# Side-chain replacements in a minibinder against a ChsH2 OB-fold protein

An exposed β-strand poses a double chemical problem: its backbone needs hydrogen-bond partners, while the aromatic and aliphatic side chains around it need nonpolar cover. Such a site, bordered by loops, lies on the ChsH2 C-terminal OB-fold domain-containing protein from Nevskiaceae, here the target of an 85-residue minibinder. Nothing below is measured; all structures and effects on binding are computed predictions.

Target sequence: MSEPSAPPISKRRSGQVMGGAFVSDPRCVVKGDKVIGVRCAHCRYPTSPPAPWCPACQHREQVEAEFGPGGTVWASTLVQIPVGRWAPPYAMAYIDLDDGPRVIAHLEAPAILAVGTRVNIVGGDDGDLIVRLA

Starting binder: GKRTETVDLPNGYKLVIEYDDDDDDDDDSVVTVVIKDKNGNTVVEMQAPRNKGDSVSYELDGNILAVYVYDDDGTRIPLFVFEIQ

The two are predicted to dock like this:
């Protein structure tokens, strides 16, 4: 039985949820200026947090990896309402890390960054990744 | 050159999508997606890449709004989910 093409909205995960609980997937494990994940032992596909199988090739063996600090803004938002523990205004972005994967991060400054802007991971804050303009 | 789409949401909220049709130097462009509350105040503003010619996709299920852009293959990439108050 094939999976539906789109799950119900209430079951979808996004990098940002406004007006309610924010859902960030994956949850970040940060060591210094790096985020922790895995690479597929077969195809090197990066994943954070680890999936039970490689999402790209379904191989089961994966090797721990660190990603960052450098990345590029894919999309950025400025939020003017409180979500979770973050008081407005706060800014966030989807970041394509240079060696993958795409991650969700809070920006140090409460201002949108333009698509394509270079950033660096500077640390974590209770499971949230923090980046700044490079 | 900008084109704006405005969608009425429940409780007087609005979804405002600004397309930049004058950005012809690249294959891609940037879209700005804004949620306004019933008083006209901006509560979310997001800038995201968009392939030229694509529309922003959105779905509303009760008071839950999901917003997407499309990748090159026509697959939807989620931008955010917003619960209208």
């Amino acid at each position: 039985m094939s999976e539906p093409s789109a799950p119900p909205i209430s079951k979808r995960r996004s990098g940002q949820v406004m007006g309610g609980a924010f859902v960030s997937d994956p949850r970040c494990v940060v060591k210094g200026d790096k985020v922790i994940g895995v690479r597929c032992a077969h195809c090197r596909y990066p994943t954070s947090p680890p999936a039970p199988w490689c999402p790209a090739c379904q191989h089961r063996e994966q090797v721990e990896a660190e990603f960052g600090p450098g990345g590029t803004v894919w999309a950025s938002t400025l939020v003017q309402i409180p979500v979770g523990r973050w008081a407005p205004p706060y800014a966030m972005a989807y970041i394509d890390l240079d060696d993958g994967p795409r991650v969700i991060a809070h920006l140090e400054a409460p201002a949108i960054l333009a698509v394509g802007t270079r950033v660096n991971i500077v640390g974590g804050d209770d499971g949230d990744l923090i980046v700044r303009l490079a | 050159g900008k084109r704006t789409e405005t969608v009425d949401l429940p409780n007087g909220y609005k979804l405002v999508i600004e397309y930049d049709d004058d950005d012809d130097d690249d294959d891609d462009s940037v879209v700005t997606v804004v949620i306004k509350d019933k008083n006209g105040n901006t509560v979310v503003e997001m800038q995201a890449p968009r392939n030229k010619g694509d529309s922003v996709s959105y779905e509303l299920d009760g008071n839950i709004l999901a917003v997407y852009v499309y990748d090159d293959d026509g697959t939807r990439i989620p931008l955010f989910v917003f619960e209208i108050q």

Initially, binder Val43, Glu45 and Gln47 in strand 4 pair backbone to backbone with target Gln80, Leu78 and Ser76. Binder Pro49, Val69, Ile77 and Leu79 gather around target Trp74. Each step modifies the template, meaning the best design so far.

## 1. Ala48 to Asn and Ile64 to Leu

Together, these replacements are predicted to weaken binding greatly. The binder docks differently: its residue 48 in strand 4 leaves the fringe of target Trp74, Ala75 and Val115 for that of Arg13 and Ile104, while its residue 64 trades target Ile9 for Trp53. A polar amide may suit the original nonpolar patch poorly, but neither replacement is tested alone.

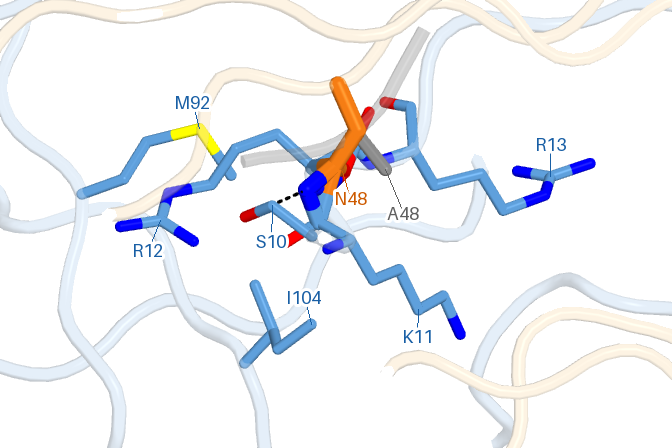
Ala48 to Asn near target Arg13 and Ile104, with the old binder laid onto the new pose, the old side chain gray, the new orange and target residues blue. In every panel, a dashed line is a polar contact in that particular model; only those that persist from model to model count as bonds in the text.

## 2. Asp72 to Glu

Lengthening this acid is expected to leave affinity about the same. Neither version of the loop residue holds a steady contact with the target, and the starting design remains the template.

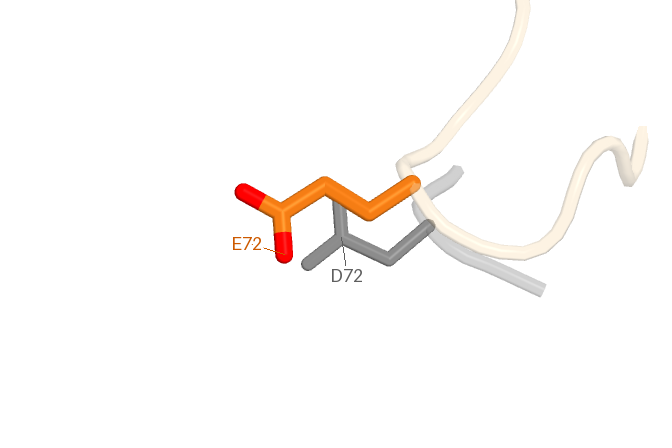
Asp72 to Glu, with no target residue close enough to draw.

## 3. Pro78 to Leu and Val81 to Glu

This strand 7 variant is expected to be a stronger binder and becomes the template. Binder residue 78 keeps its backbone hydrogen bond to target Tyr94. Binder Val81 only grazes target Gln16, Val17 and Met18, whereas the glutamate rests against target Phe22. The pose shifts, and binder Asp61 leaves target Ile9. Glutamate's reach or the removal of a proline from a strand could account for the gain.

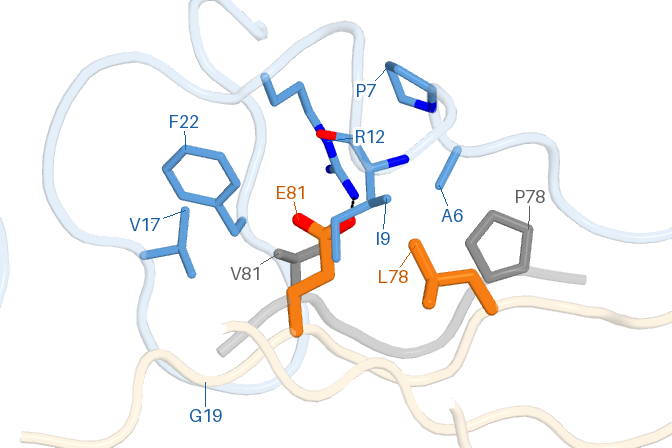
Val81 to Glu and Pro78 to Leu, with target Ile9, Arg12, Val17 and Phe22.

## 4. Glu45 to Asn

Asparagine at this strand 4 position is expected to reduce affinity sharply. Backbone hydrogen bonds to target Thr77 and Leu78 survive, but the pose shifts, and binder residues 45 and 47 both lose target Ile112. The shorter, neutral side chain probably seats the strand less well.

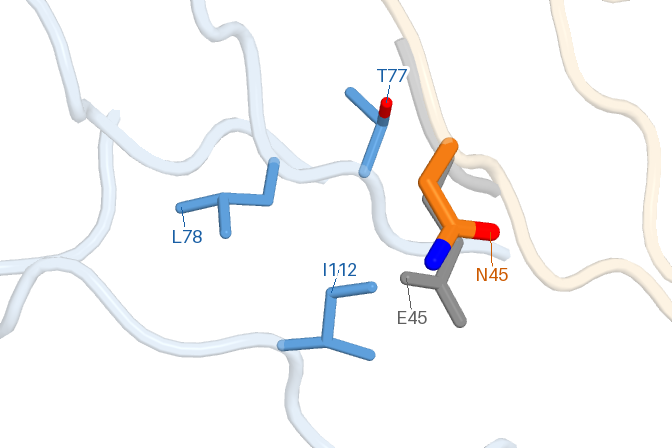
Glu45 to Asn, with target Thr77, Leu78 and Ile112.

## 5. Ala48 to Ile, Leu78 to Asp, Glu81 to Asn and Gln85 to Tyr

The combination is expected to be a much weaker binder. No reliable pose emerges, so the fate of the template's contacts with target Tyr94 and Phe22 is unknown, and the loss cannot be assigned to one replacement.

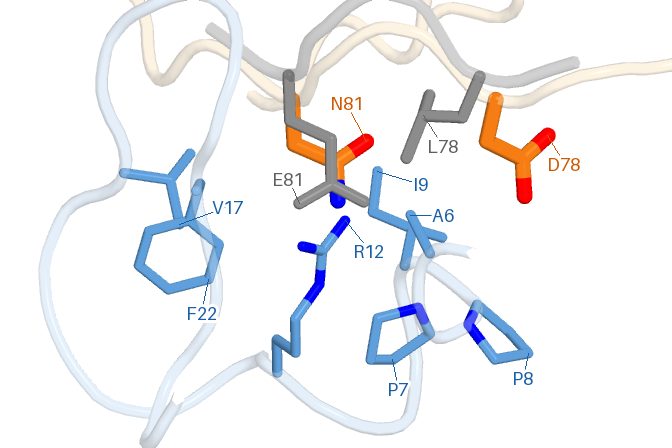
Glu81 to Asn and Leu78 to Asp, laid onto the earlier pose beside target Ile9, Arg12 and Phe22.

## 6. Glu83 to Asp

Predicted binding hardly changes with the shorter acid, so the template stays. This strand 7 residue releases target Val17 as the pose shifts and binder Glu81 meets target Arg12. The two changes may offset each other, or both may matter little.

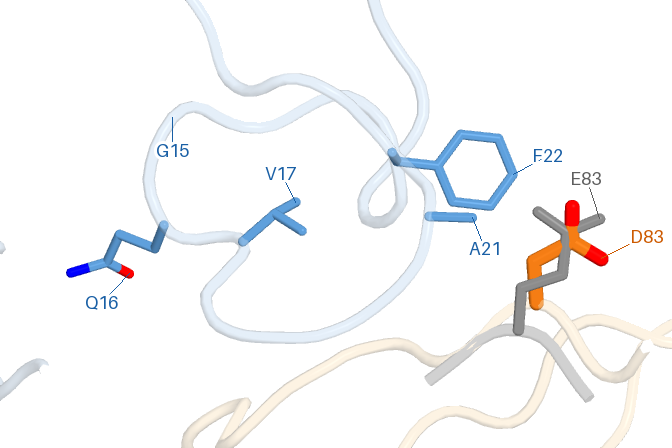
Glu83 to Asp, with target Gln16, Val17 and Phe22.

## 7. Glu45 to Asp

Aspartate here is predicted to weaken binding substantially. As with asparagine, the backbone bonds persist in a shifted pose while binder residues 45 and 47 lose target Ile112. Because aspartate retains the negative charge, charge alone appears insufficient, and glutamate's extra methylene probably matters.

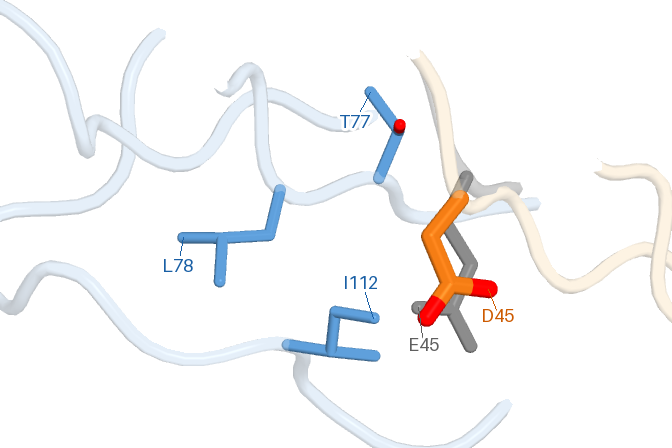
Glu45 to Asp, with target Thr77, Leu78 and Ile112.

## 8. Ala48 to Arg and Leu78 to Tyr

These larger side chains are expected to reduce affinity greatly. The model settles on no dependable pose, so contacts offer no explanation. Crowding where binder Ala48 approaches target Trp74, Ala75 and Val115 is plausible, although the tyrosine could also be responsible.

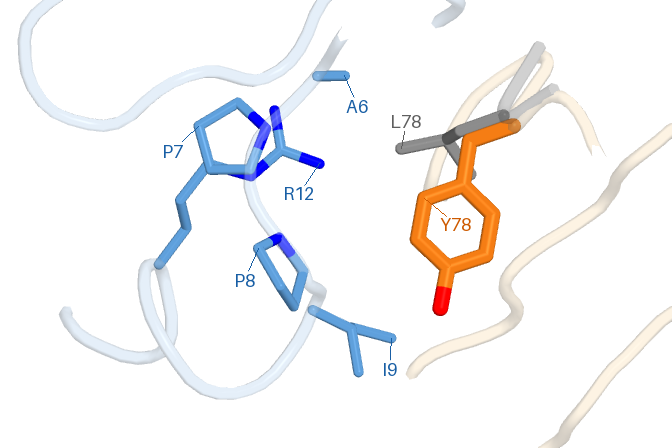
Leu78 to Tyr, laid onto the earlier pose beside target Pro7, Pro8, Ile9 and Arg12.

## 9. Pro49 to Val and Thr75 to His

A far weaker binder is expected from this pair. In the template, Pro49 lies against target Trp74 and Val115, while binder Thr75 has no lasting contact. That casts suspicion on the proline's removal, but the variant's pose is too uncertain to confirm it.

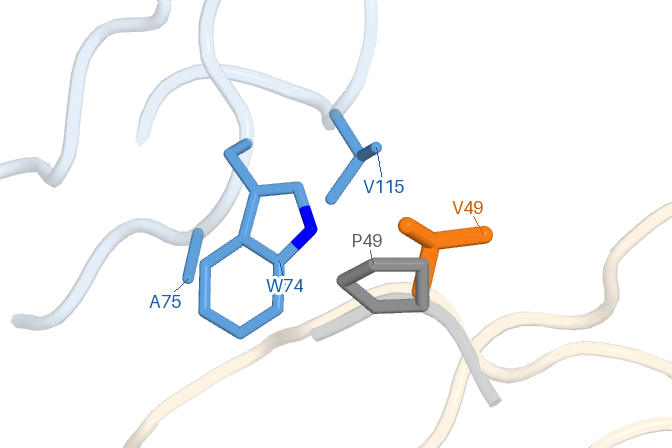
Pro49 to Val, with target Trp74, Ala75 and Val115.

## 10. Pro49 to Lys

Lysine alone is predicted to weaken binding markedly. Yet it still touches target Trp74 and Val115 and adds a backbone hydrogen bond with Trp74, while in the shifted pose binder Met46 and Ala48 gain target Met18 and Ala75, respectively. These contacts do not explain the loss. Proline's compact, rigid ring may hold this part of strand 4 in a favorable shape.

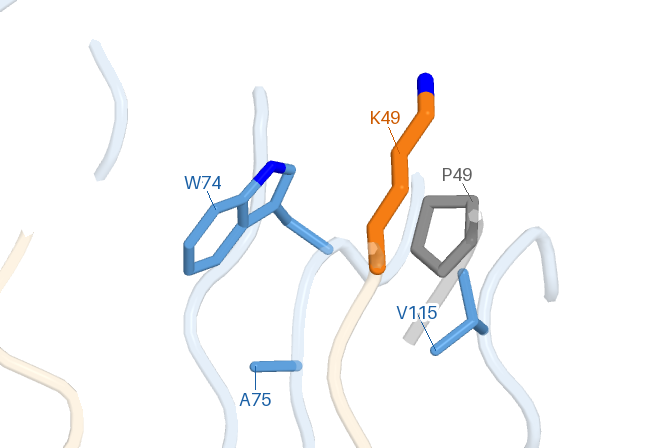
Pro49 to Lys, with target Trp74, Ala75 and Val115.

## 11. Ile77 to Thr

Threonine is expected to make little difference to affinity and is not retained. Like isoleucine, it lies against target Trp74, and a shift brings binder Met46 onto target Met18. This strand 7 position appears to tolerate a smaller, more polar β-branched residue.

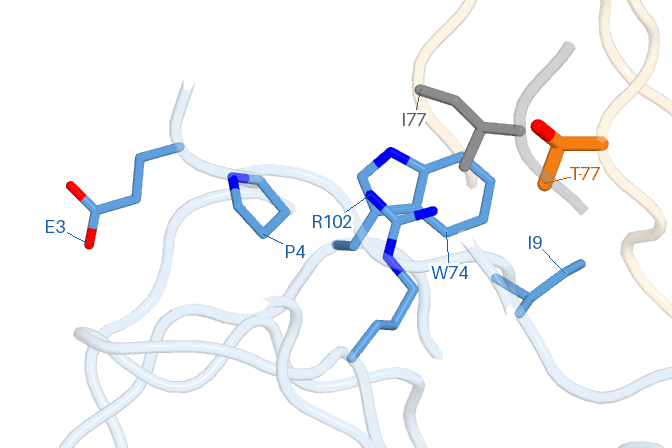
Ile77 to Thr, with target Ile9, Trp74 and Arg102.

## 12. Gln85 to Met

With methionine at the C-terminus, predicted binding is essentially unchanged, and the template stays. Although the pose shifts, neither side chain engages the target consistently.

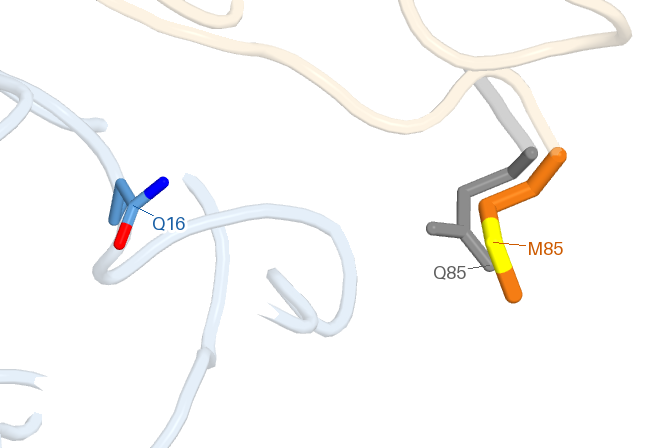
Gln85 to Met, with target Gln16.

## 13. Glu45 to Arg, Leu79 to Phe, Phe82 to His and Gln85 to Arg

This set is expected to reduce affinity severely. Binder Arg45 still pairs with target Leu78 but loses Thr77 and Ile112, while binder Met46 and Gln47 lose target Tyr94 and Ile112, respectively. Binder residue 79 exchanges target Trp74 and Tyr94 for Ala75 and backbone pairing with Met18. Binder His82 stays on target Ile81, and the terminal arginine remains free. New contacts from binder Gln47 to target Val115 and binder Asp71 to target Trp74 apparently do not compensate. Steps 4 and 7 make the loss of Glu45 a likely contributor.

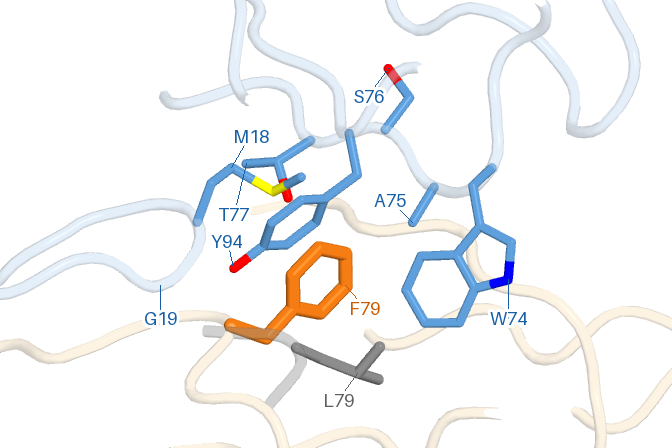
Leu79 to Phe, with target Met18, Trp74, Ala75 and Tyr94.

## 14. Glu81 to Ile

The isoleucine variant is expected to be a much weaker binder. As the pose shifts, binder residue 81 moves from target Phe22 to Ile9. A flexible acid seems to suit this region, near target Arg12, better than a branched hydrocarbon. This supports a role for Glu81 in step 3 without proving it.

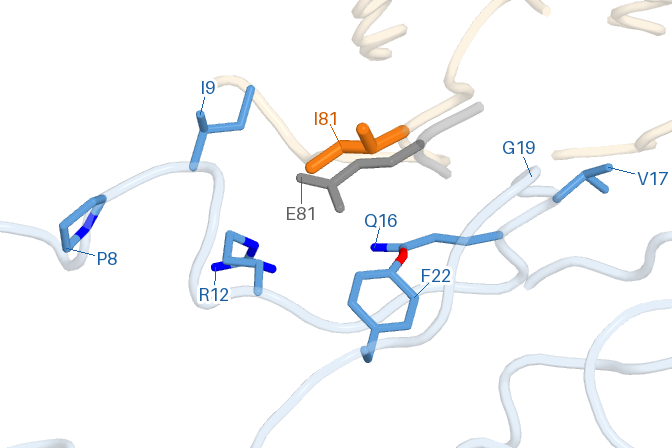
Glu81 to Ile, with target Ile9, Arg12 and Phe22.

## 15. Val43 to Leu

Leucine is predicted to strengthen binding and enters the template. Both residues pair with the backbone of target Gln80 and lie against target Ile81, so the partners alone do not explain the gain. The longer aliphatic side chain may cover that isoleucine better in the shifted pose.

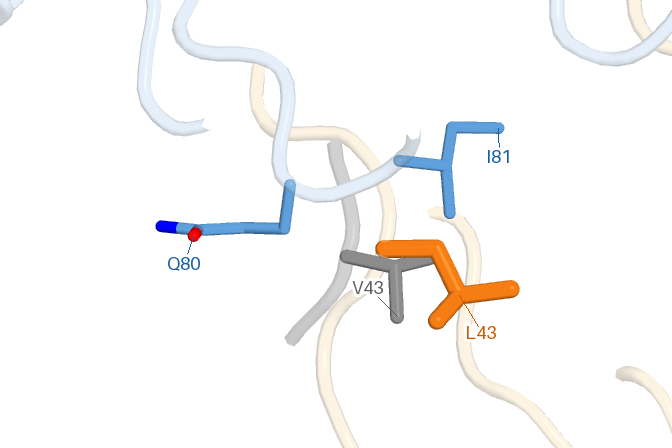
Val43 to Leu, with target Gln80 and Ile81.

## 16. Gln47 to Ala and Leu78 to Phe

Expected affinity holds roughly level with this pair, which is not carried forward. Binder Ala47 keeps the backbone pairing with target Ser76 but loses Ile112. Binder Phe78 only brushes target Tyr94, without the earlier hydrogen bond. Unless the effects cancel, neither lost contact seems essential.

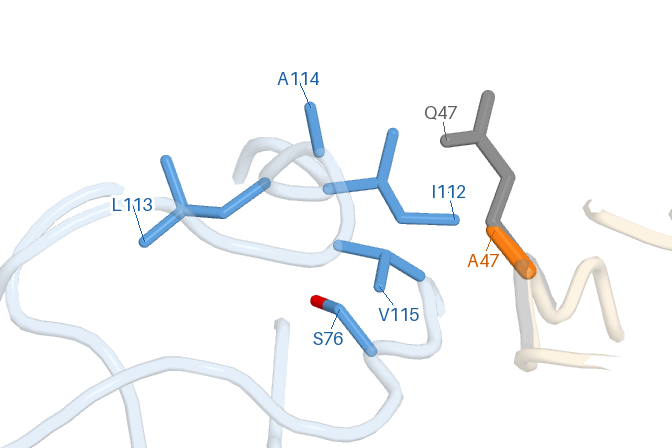
Gln47 to Ala, with target Ser76, Ile112 and Val115.

## 17. Val30 to Pro, Phe80 to Ala, Glu81 to Val and Glu83 to Leu

These replacements are predicted to weaken binding greatly. Binder residue 30 stays on target Val115, but residue 80 loses its light touch on target Val17 and Met18. Binder residue 81, which in this template skims target Gly15 to Val17, moves onto target Lys11, and binder residue 83 drifts from near target Arg12 toward Met18. The shift also separates binder Glu45 from target Thr77, and binder Met46 and Leu78 from target Tyr94. Removing Glu81 may contribute, as in step 14, and so may placing proline in strand 3.

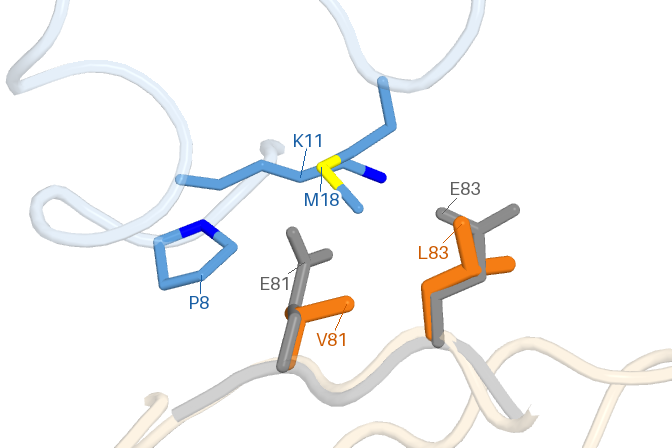
Glu81 to Val and Glu83 to Leu, with the old binder laid onto the new pose beside target Pro8, Lys11 and Met18.

## 18. Val31 to Ala, Asn51 to Lys, Asp72 to Glu and Phe80 to Val

Jointly, these replacements are expected to enhance affinity, and all are kept. Unlike the aspartate, binder Glu72 reaches the target, forming a hydrogen bond to its Trp74 and a salt bridge with its Arg102, though close to the like charge of its Asp96. Binder Val80 lightly touches target Gln16, Val17, Thr77, Val79 and Val83, where phenylalanine skims Val17 and Met18. Binder residues 31 and 51 remain without steady contacts.

Elsewhere, binder Val44, Glu45 and Asp71 settle against target Val79, Leu78 and Trp74, respectively. Binder Glu45 gives up target Thr77 and Ile112, and binder Met46 leaves target Tyr94. The salt bridge is an attractive explanation, but Asp72 to Glu alone is neutral in step 2, so any benefit probably depends on other replacements.

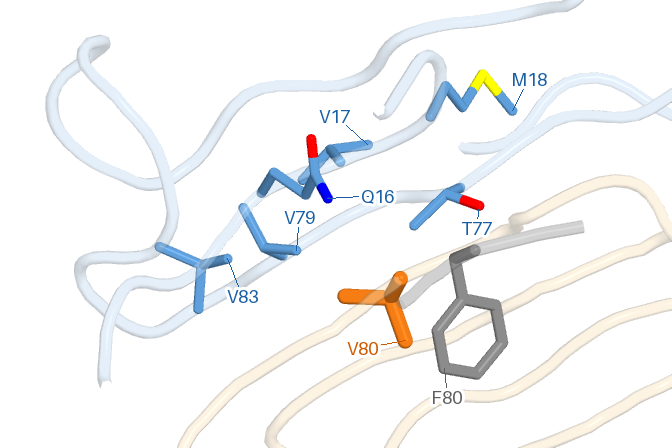
Phe80 to Val, with target Gln16, Val17, Met18, Thr77, Val79 and Val83.

## The resulting design and the target's preferences

The best design is that of step 18, which also inherits Leu43, Leu78 and Glu81. It has a confidently modelled interface and is expected to be a far stronger binder than the start.

Final binder: GKRTETVDLPNGYKLVIEYDDDDDDDDDSVATVVIKDKNGNTLVEMQAPRKKGDSVSYELDGNILAVYVYDEDGTRILLVEFEIQ

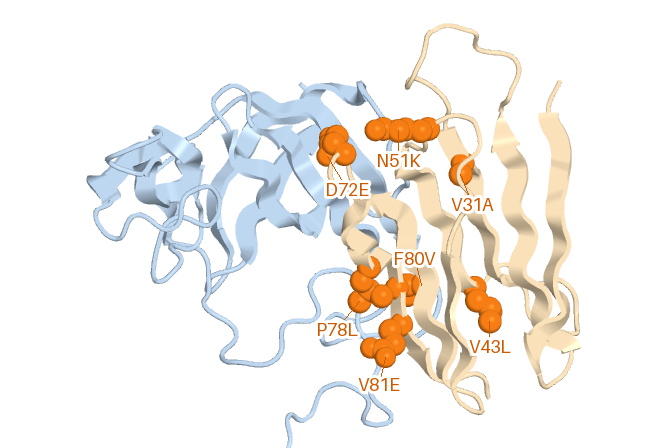
The final complex, with the target pale blue, the binder pale orange and side chains that differ from the start as orange spheres.

The predictions favor backbone pairing along two segments: binder residues 43, 45 and 47 with target Gln80, Leu78 and Ser76, and binder residues 79 and 81 with target Met18 and Gln16. Nonpolar cover accompanies this pairing, with binder Pro49, Val69 and Ile77 on target Trp74, binder Val30 on target Val115, and binder Phe82 on target Ile81 and Val83.

The clearest preferences in the binder are leucine over valine at 43, proline at 49, and glutamate at 45 and 81, the latter ending hydrogen-bonded to target Gln16. An acid at 72 long enough to reach target Arg102 may help. Binder positions 47, 77, 83 and 85 appear more permissive.

The predictions disfavor shortening Glu45, even with its charge intact, replacing Pro49, or putting a branched hydrocarbon at 81. They also caution against enlarging Ala48, although that change is only seen alongside others.